Client: The target is an HTH cro/C1-type domain-containing protein from Oscillospiraceae: MKKEIRIPAYKRIWCKIRYYQQLNDITNETLAKYLNISVRTLSTYDKDAKNLTLGSIDGFLYNTGLSLEQLNTL

My starting binder is an antibody Fv: VH: QVQLQQSGAELMKPGASVKISCKATGYKIASGGMAWVKQRPGHGLEWIGEIQPKKGTTNYNEKFKGKATFTADTSSNTAYMQLSSLTSEDSAVYYCARKLTVTRGFLYWGQGTTLTVSS VL: DIQMTQTTSSLSASLGDRVTISCRASQDIGNYLNWYQQKPDGTVKLLIYYTNLLHSGVPSRFSGSGSGTDYSLTISNLEQEDIATYFCQQGLEYPFTFGGGTKLEIK

Backbone model:
Amino acid sequence: MKKEIRIPAYKRIWCKIRYYQQLNDITNETLAKYLNISVRTLSTYDKDAKNLTLGSIDGFLYNTGLSLEQLNTL
Amino acid sequence: QVQLQQSGAELMKPGASVKISCKATGYKIASGGMAWVKQRPGHGLEWIGEIQPKKGTTNYNEKFKGKATFTADTSSNTAYMQLSSLTSEDSAVYYCARKLTVTRGFLYWGQGTTLTVSS
Amino acid sequence: DIQMTQTTSSLSASLGDRVTISCRASQDIGNYLNWYQQKPDGTVKLLIYYTNLLHSGVPSRFSGSGSGTDYSLTISNLEQEDIATYFCQQGLEYPFTFGGGTKLEIK
């Protein structure tokens, strides 16, 4: 059983959002628009995504057409 | 589908230079970083470095500074690595690979280019 | 530089077995650990990124685990196509480094 560090949920989600972006050739400008954040905030979340909001995630899902379940199974 | 098609095998003499190409199809190389990896028996896999084709910025593993030079041509969607002053230690298979943005892994790999340097 | 160690260089198992391949980092790499499969023909593909996130199209019998300095790739229900060499790689800091590889053979 794992007993020290787990991957935080926000890091897992951020990794999957960036992975999806790369699979679908989405520009940083478009991704930032989907998330309703600045392009600079993408770089911030690459380092530490703890402030990624459910509102930003909802915007991403709305604009991509993914369900929350689909994002989680990426 | 994404493919990274590398140039063919090279047979070179010591002291020469060689340029290996990596042509991408299915995505634009300007969208992210391209890495180069060396594979020799007994030495495993070594990250040589990477280029960000849009900006032209490079980051080299210190072991390969002066040996490898990266360029990219976004109009032909092709990345290049030049190896100079070849020695037998440069004999290896070389891969190009598209980087993952956050986790800095290697998402798609080229088929590899075998370089043989012999006297 | 962060050294990545795969102490098992070669591993032999039977079809249907479950195997675990270990990878150790010389320092905490914060789950920035990726796994690759290299087939005998030299073809390399990503299996798992960021410790346990499965790359698209990779069968679910592949899984990753670990944290800190100790990481594992588990392959359940081995199939003939799993004959390959498996490499771990840390993505925390430059220069990125790989384990020495674990060659998997099936009897």

Where do they meet?

Consultant: Mostly along a helical face of the target that includes K11, C15, K16, R18, Y19 and Q22, with D46 nearby and I5 and I7 in a loop. Target residues have no prefix, while H: and L: mark the binder's heavy and light chains, each numbered sequentially. Nothing has been assayed, so every structure and binding effect is a model's prediction.

Client: Is this binder improved by L:D28→E?

Consultant: It appears not; predicted binding is about the same. The CDR-L1 aspartate only grazes I5, and the longer glutamate finds no lasting partner. The starting design remains the current lead.

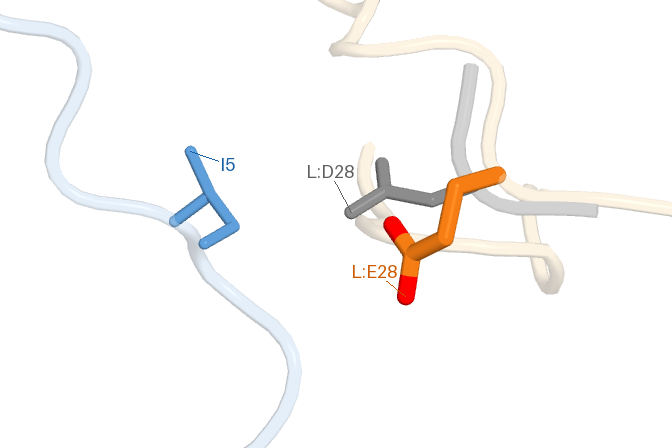
L:D28→E near I5, with the old side chain gray, the new one orange and target residues blue. Each close-up shows one of several predicted models, with close polar atoms joined by dashes; the text goes by what most predictions agree on, which may be fewer bonds.

Client: Would the L:N31→Y variant hurt the binder's grip?

Consultant: No, it is predicted to improve it. The CDR-L1 asparagine rests only against I7. Tyrosine lies along I5, R6 and I7 and hydrogen-bonds to the backbone of I5 and R6, so a broad ring with a polar tip seems to suit this loop. This becomes the current lead.

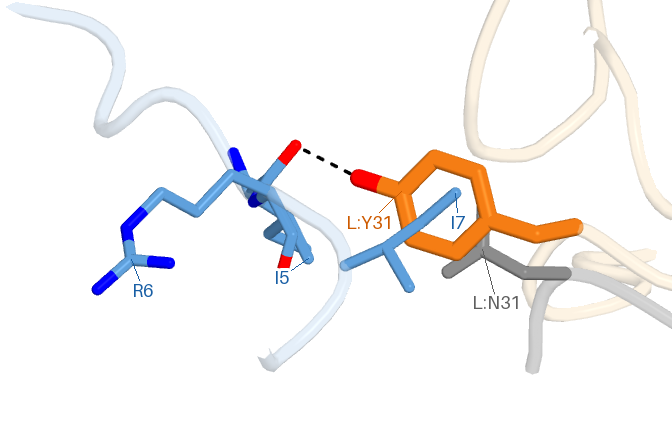
L:N31→Y with target residues I5, R6 and I7.

Client: Would the binder bind better or worse after L:Y49→V?

Consultant: Much worse, the model suggests. This framework tyrosine leans against the target's Y19, which valine is probably too short to reach. A new contact between H:L100 and Q22 does not make up for it.

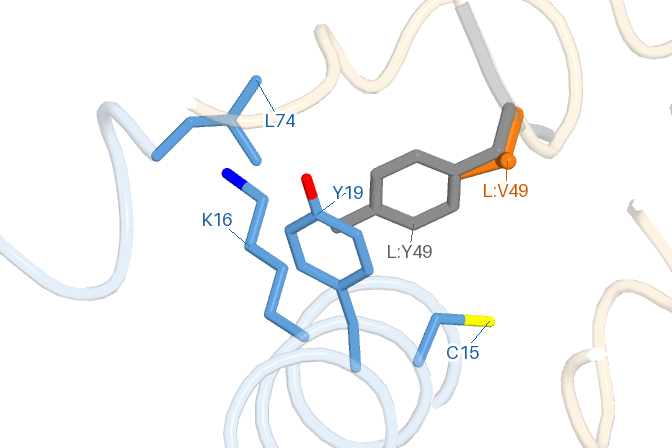
L:Y49→V with target residues C15, K16, Y19 and L74.

Client: Is the L:Y31→K variant a stronger binder?

Consultant: No, it is predicted to be far weaker. Lysine keeps contact with I5 and a bond to the R6 backbone, but gives up I7 and the bond to I5. CDR-H3 also loses contacts with C15 and D46. A flexible, charged chain seems a poor replacement for the ring.

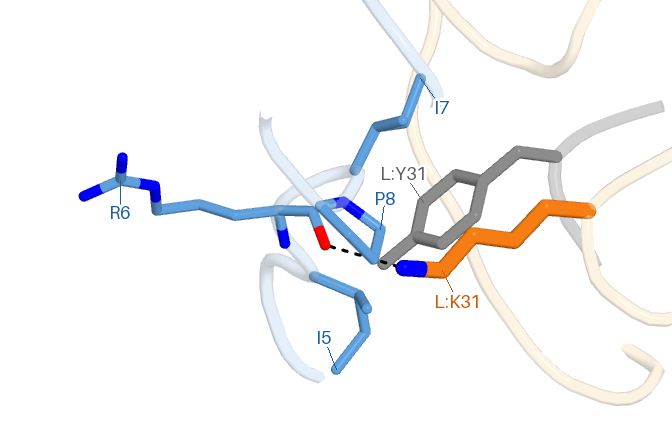
L:Y31→K with target residues I5, R6, I7 and P8.

Client: Is the binder improved by H:T101→I?

Consultant: It appears so, in the prediction. In the current lead, this CDR-H3 threonine touches R18 and bonds to Q22 through its backbone. Isoleucine does both and also nestles against Q22, plausibly because the carbon stems of these polar residues welcome a nonpolar neighbor. We carry it forward.

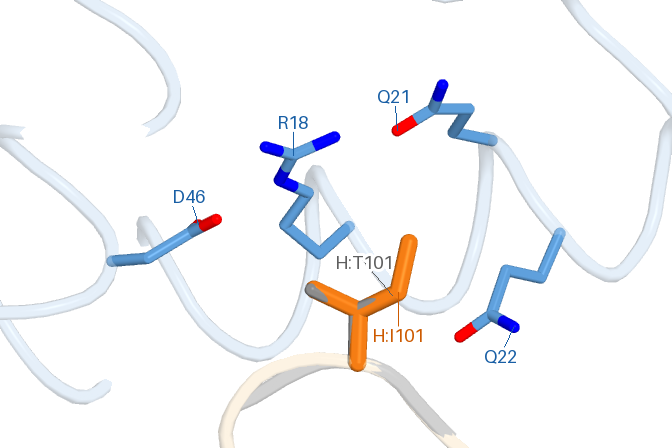
H:T101→I with target residues R18, Q21, Q22 and D46.

Client: Would H:V102→R hurt its grip?

Consultant: Yes, it should weaken binding greatly. Arginine keeps valine's contacts with R18 and D46, adding W14 and a bond to the D46 backbone. However, the hydrogen bonds from H:R98 to Q22 and L:Y32 to K11 disappear, despite gains elsewhere. Its bulk, or its charge beside R18, may unsettle the fit.

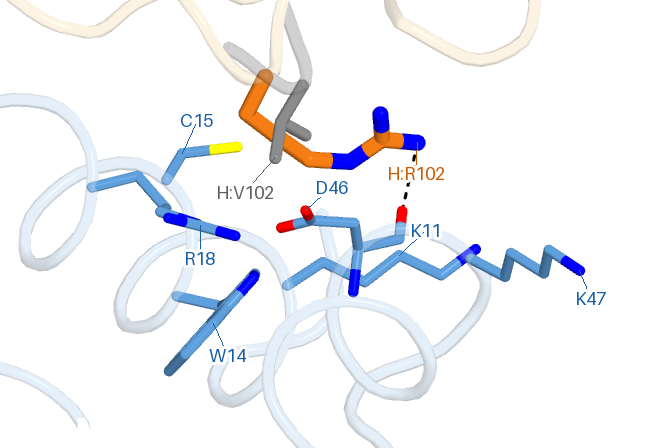
H:V102→R with target residues K11, W14, C15, R18, D46 and K47.

Client: Would it bind better or worse with H:R98→S, H:Y108→M and L:Y49→E together?

Consultant: Far worse, by prediction. H:R98 gives up its hold on Q22, H:Y108 its faint touch on L23, and L:Y49 its contact with Y19. None of the replacements engages the target steadily, and the binder shifts position. No single substitution can be blamed.

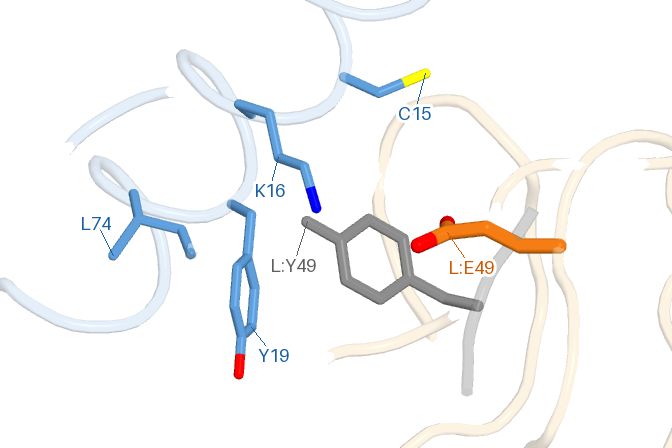
L:Y49→E with target residues C15, K16, Y19 and L74.

Client: Is a variant with H:R98→E, L:Y49→F and L:L54→H a stronger binder?

Consultant: No, it is modelled as much weaker. Phenylalanine still meets Y19, and histidine stays peripheral, like the leucine before it. Glutamate hydrogen-bonds to Q22, but lacks arginine's snug contact and bond to that residue's backbone. The reversed charge could matter, as could the missing tyrosine hydroxyl, but this design cannot separate them.

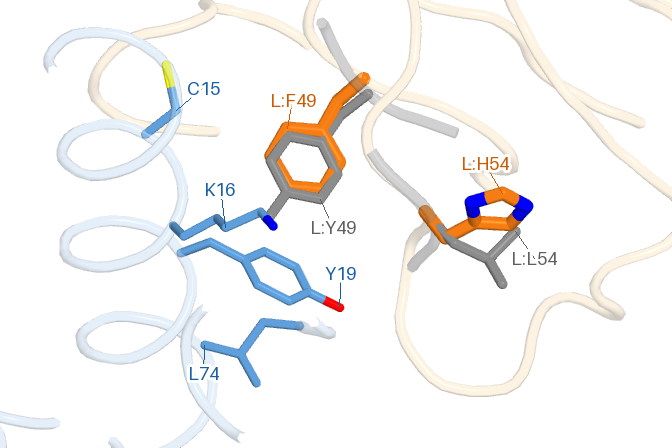
L:Y49→F and L:L54→H with target residues C15, K16, Y19 and L74.

Client: Is the binder improved by L:Y49→L?

Consultant: It appears not; predicted binding worsens. Leucine still reaches Y19, but H:R98 and H:I101 sit less closely against Q22, although H:L100 now meets it. Merely touching Y19 seems insufficient, and tyrosine may also help position the neighboring heavy-chain loop.

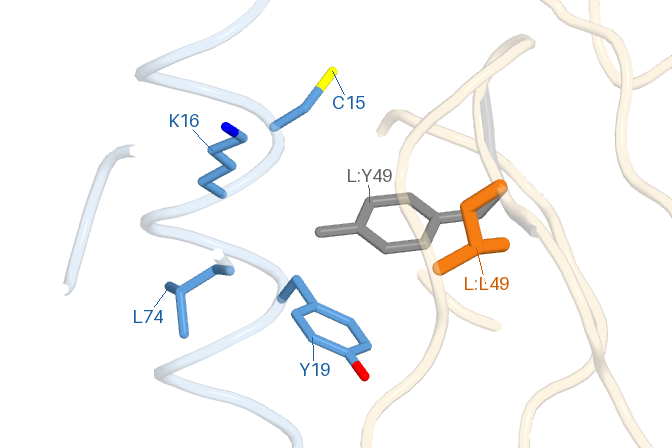
L:Y49→L with target residues C15, K16, Y19 and L74.

Client: Would H:L100→F hurt its grip?

Consultant: Yes, a large loss is predicted. Leucine only brushes Y19 and Q22, whereas phenylalanine presses against both and R18. Meanwhile H:I101 loses R18, H:V102 loses D46 and H:T103 loses C15. The ring probably makes room for itself at its neighbors' expense.

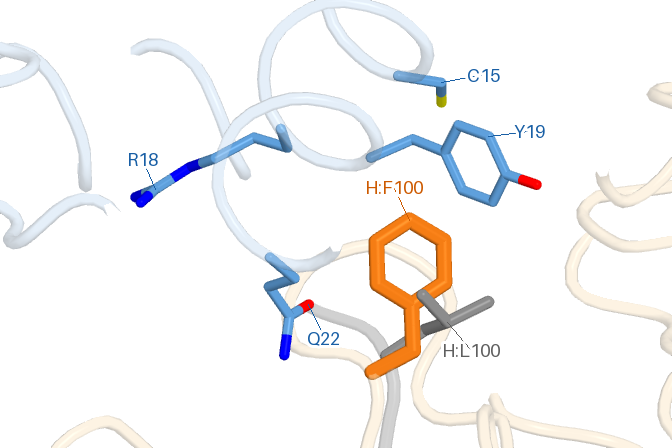
H:L100→F with target residues C15, R18, Y19 and Q22.

Client: Better or worse after L:L53→V?

Consultant: Much worse, going by the model. In the current lead, this CDR-L2 leucine lies against R12 and K16, whose long stems offer nonpolar surface. Valine loses R12 and only skims K16 and L74, so reach seems important here.

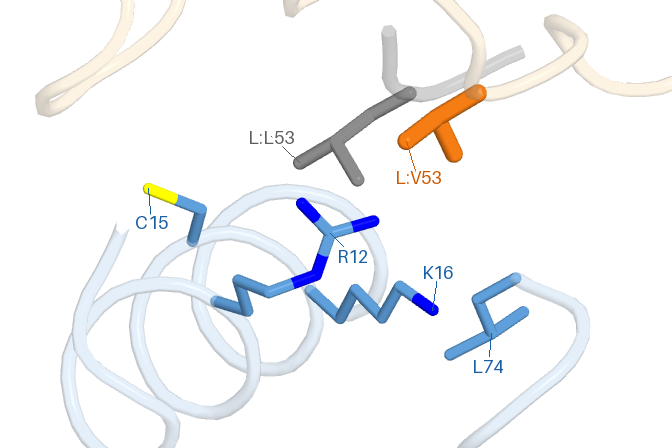
L:L53→V with target residues R12, C15, K16 and L74.

Client: Is a variant with H:L100→E, H:V102→W and L:N52→R a stronger binder?

Consultant: No, it is predicted to be far weaker. Beforehand, H:V102 contacts R18 and D46, while the other two sit at the margins. Afterward, the model cannot place the binder reliably, so there are no trustworthy contacts to explain the loss.

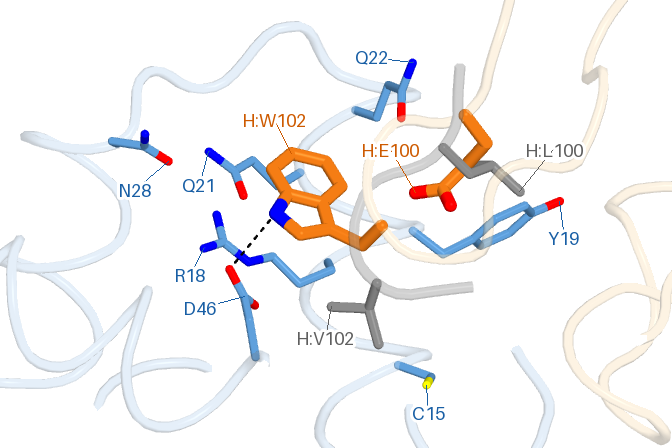
H:V102→W and H:L100→E with target residues C15, R18, Y19, Q21, Q22, N28 and D46.

Client: Is the binder improved by the more conservative H:V102→I?

Consultant: It appears not; computed binding worsens. Isoleucine meets R18 and D46 just as valine does, but the adjacent H:T103 comes away from C15. Together with the arginine result, this suggests little spare room.

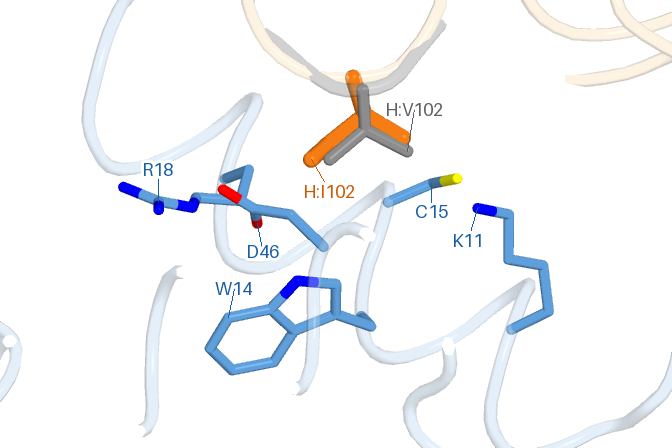
H:V102→I with target residues K11, W14, C15, R18 and D46.

Client: Would H:L100→Y hurt its grip?

Consultant: Yes, it is expected to weaken binding sharply. Unlike the lightly engaged leucine, tyrosine settles against R18 and Y19 and bonds to the C15 backbone. Yet the next residues along the loop lose contacts with Q22, D46 and C15. As with phenylalanine, a local gain seems to disrupt the rest of CDR-H3.

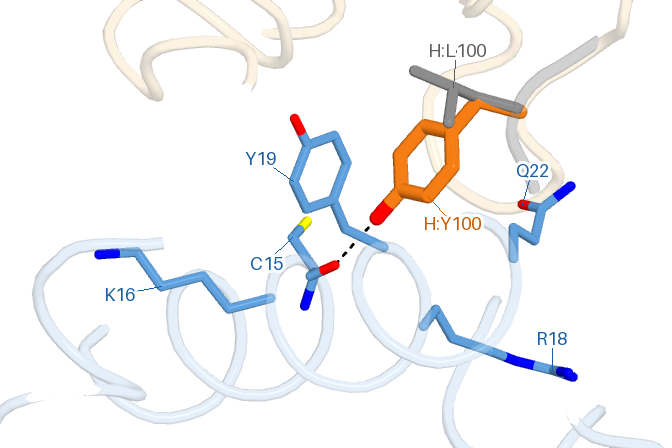
H:L100→Y with target residues C15, K16, R18, Y19 and Q22.

Client: Better or worse after L:Y49→T?

Consultant: Worse, the model predicts. Threonine loses tyrosine's contact with Y19, while L:N52 gains a hydrogen bond to R12. That bond might soften the loss, but the contacts do not establish why threonine fares less badly than the similarly sized valine.

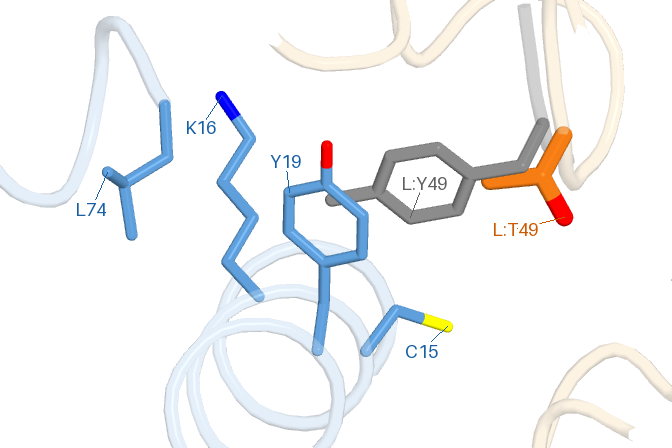
L:Y49→T with target residues C15, K16, Y19 and L74.

Client: Is the L:N52→I variant a stronger binder?

Consultant: Yes, it is predicted to be stronger. The CDR-L2 asparagine hardly reaches I7, while isoleucine fits against both I7 and R12. Covering that hydrophobic loop residue with a nonpolar side chain is a likely reason. This is now the current lead.

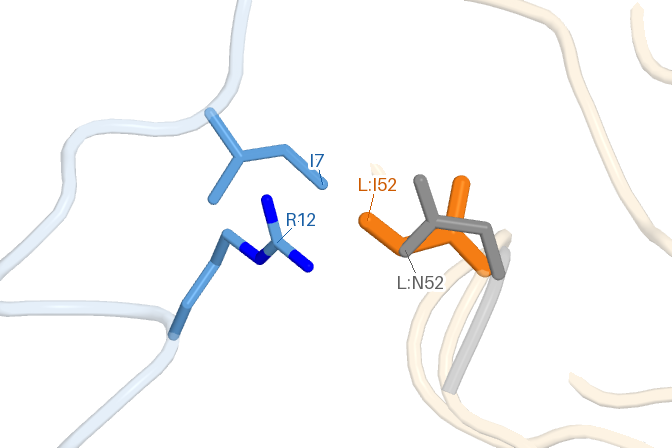
L:N52→I with target residues I7 and R12.

Client: Is the binder improved by H:S31→R, H:K99→I and L:Y50→L together?

Consultant: It appears so, according to the model. Where serine just skirts D25, the CDR-H1 arginine forms a salt bridge with it, bonds to its backbone and touches T27. The H:K28 backbone also bonds to D25.

H:I99 retains lysine's backbone bond to Q22. L:L50 keeps tyrosine's contacts with I7, K11 and C15 and adds R12, which L:I52 relinquishes, while H:V102 trades R18 for C15. The charge pairing is an appealing explanation, but credit belongs to the set, and all three enter the current lead.

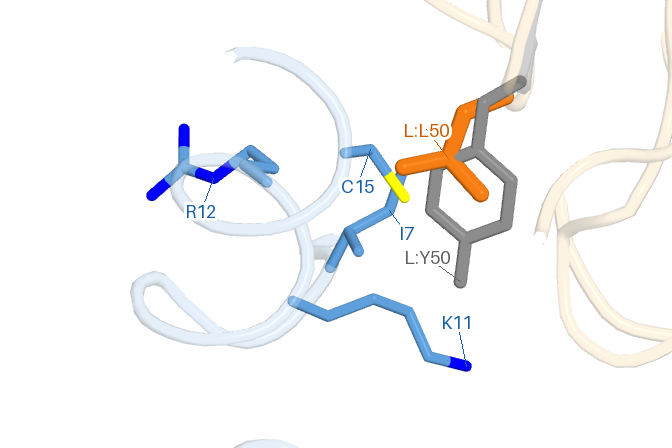
L:Y50→L with target residues I7, K11, R12 and C15.

Client: Would H:I101→H hurt its grip?

Consultant: Yes, it should weaken binding. Histidine keeps the backbone bond to Q22 and adds a hydrogen bond to D46, but loses isoleucine's close fit against R18 and Q22. H:V102 and H:T103 also let go of D46 and C15, respectively. Nonpolar contact seems worth more here than the extra bond.

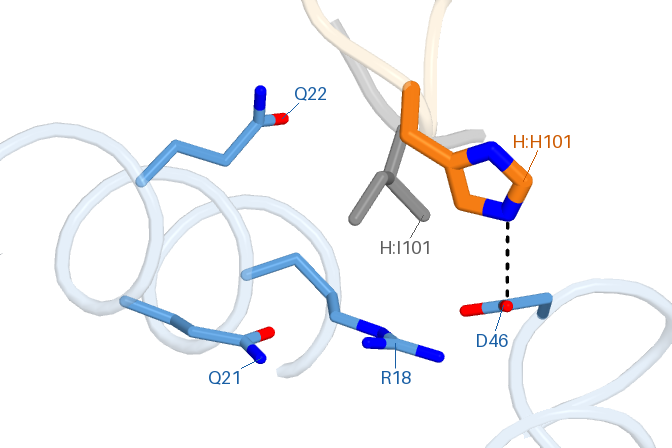
H:I101→H with target residues R18, Q21, Q22 and D46.

Client: Which design is best overall?

Consultant: The one carrying H:S31→R, H:K99→I, H:T101→I, L:N31→Y, L:Y50→L and L:N52→I. It is predicted to bind far better than the starting design, and its interface is modelled with confidence.

Its sequence is: VH: QVQLQQSGAELMKPGASVKISCKATGYKIARGGMAWVKQRPGHGLEWIGEIQPKKGTTNYNEKFKGKATFTADTSSNTAYMQLSSLTSEDSAVYYCARILIVTRGFLYWGQGTTLTVSS VL: DIQMTQTTSSLSASLGDRVTISCRASQDIGYYLNWYQQKPDGTVKLLIYLTILLHSGVPSRFSGSGSGTDYSLTISNLEQEDIATYFCQQGLEYPFTFGGGTKLEIK

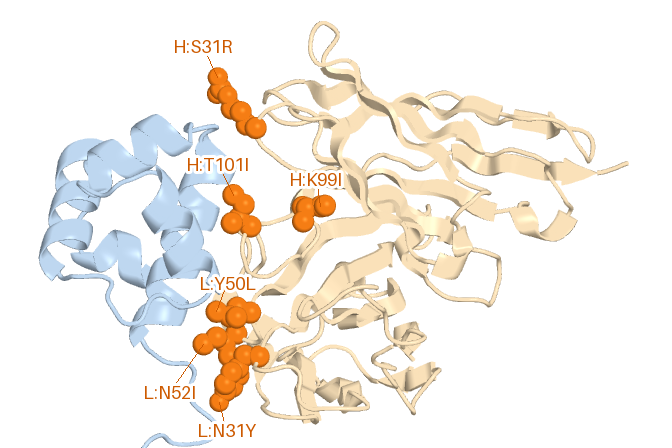
The final complex, with the target pale blue, the binder pale orange and side chains that differ from the start as orange spheres.

Client: So what does this target want from a binder?

Consultant: The predictions favor nonpolar contact along the helix and the neighboring loop, supported by hydrogen bonds. At the loop, that means tyrosine at L:31 against R6 and I7, and isoleucine at L:52 against I7. Along the helix, they favor leucine at L:53 to reach K16 and tyrosine at L:49 against Y19, which L:H55 and the L:S56 backbone also hydrogen-bond.

Q22 is held by H:R98 and the backbones of H:99 and H:101. Isoleucine is preferred at H:101, and compact valine at H:102, beside H:T103 on C15. Arginine at H:31, facing D25, is supported only together with isoleucine at H:99 and leucine at L:50.

The predictions argue against shrinking L:Y49 or L:L53, putting lysine at L:31 or histidine at H:101, placing aromatic rings at H:100, and enlarging H:V102. In CDR-H3 especially, they favor substitutions that leave the neighbors' contacts intact, since a side chain can gain contacts while the whole design loses ground.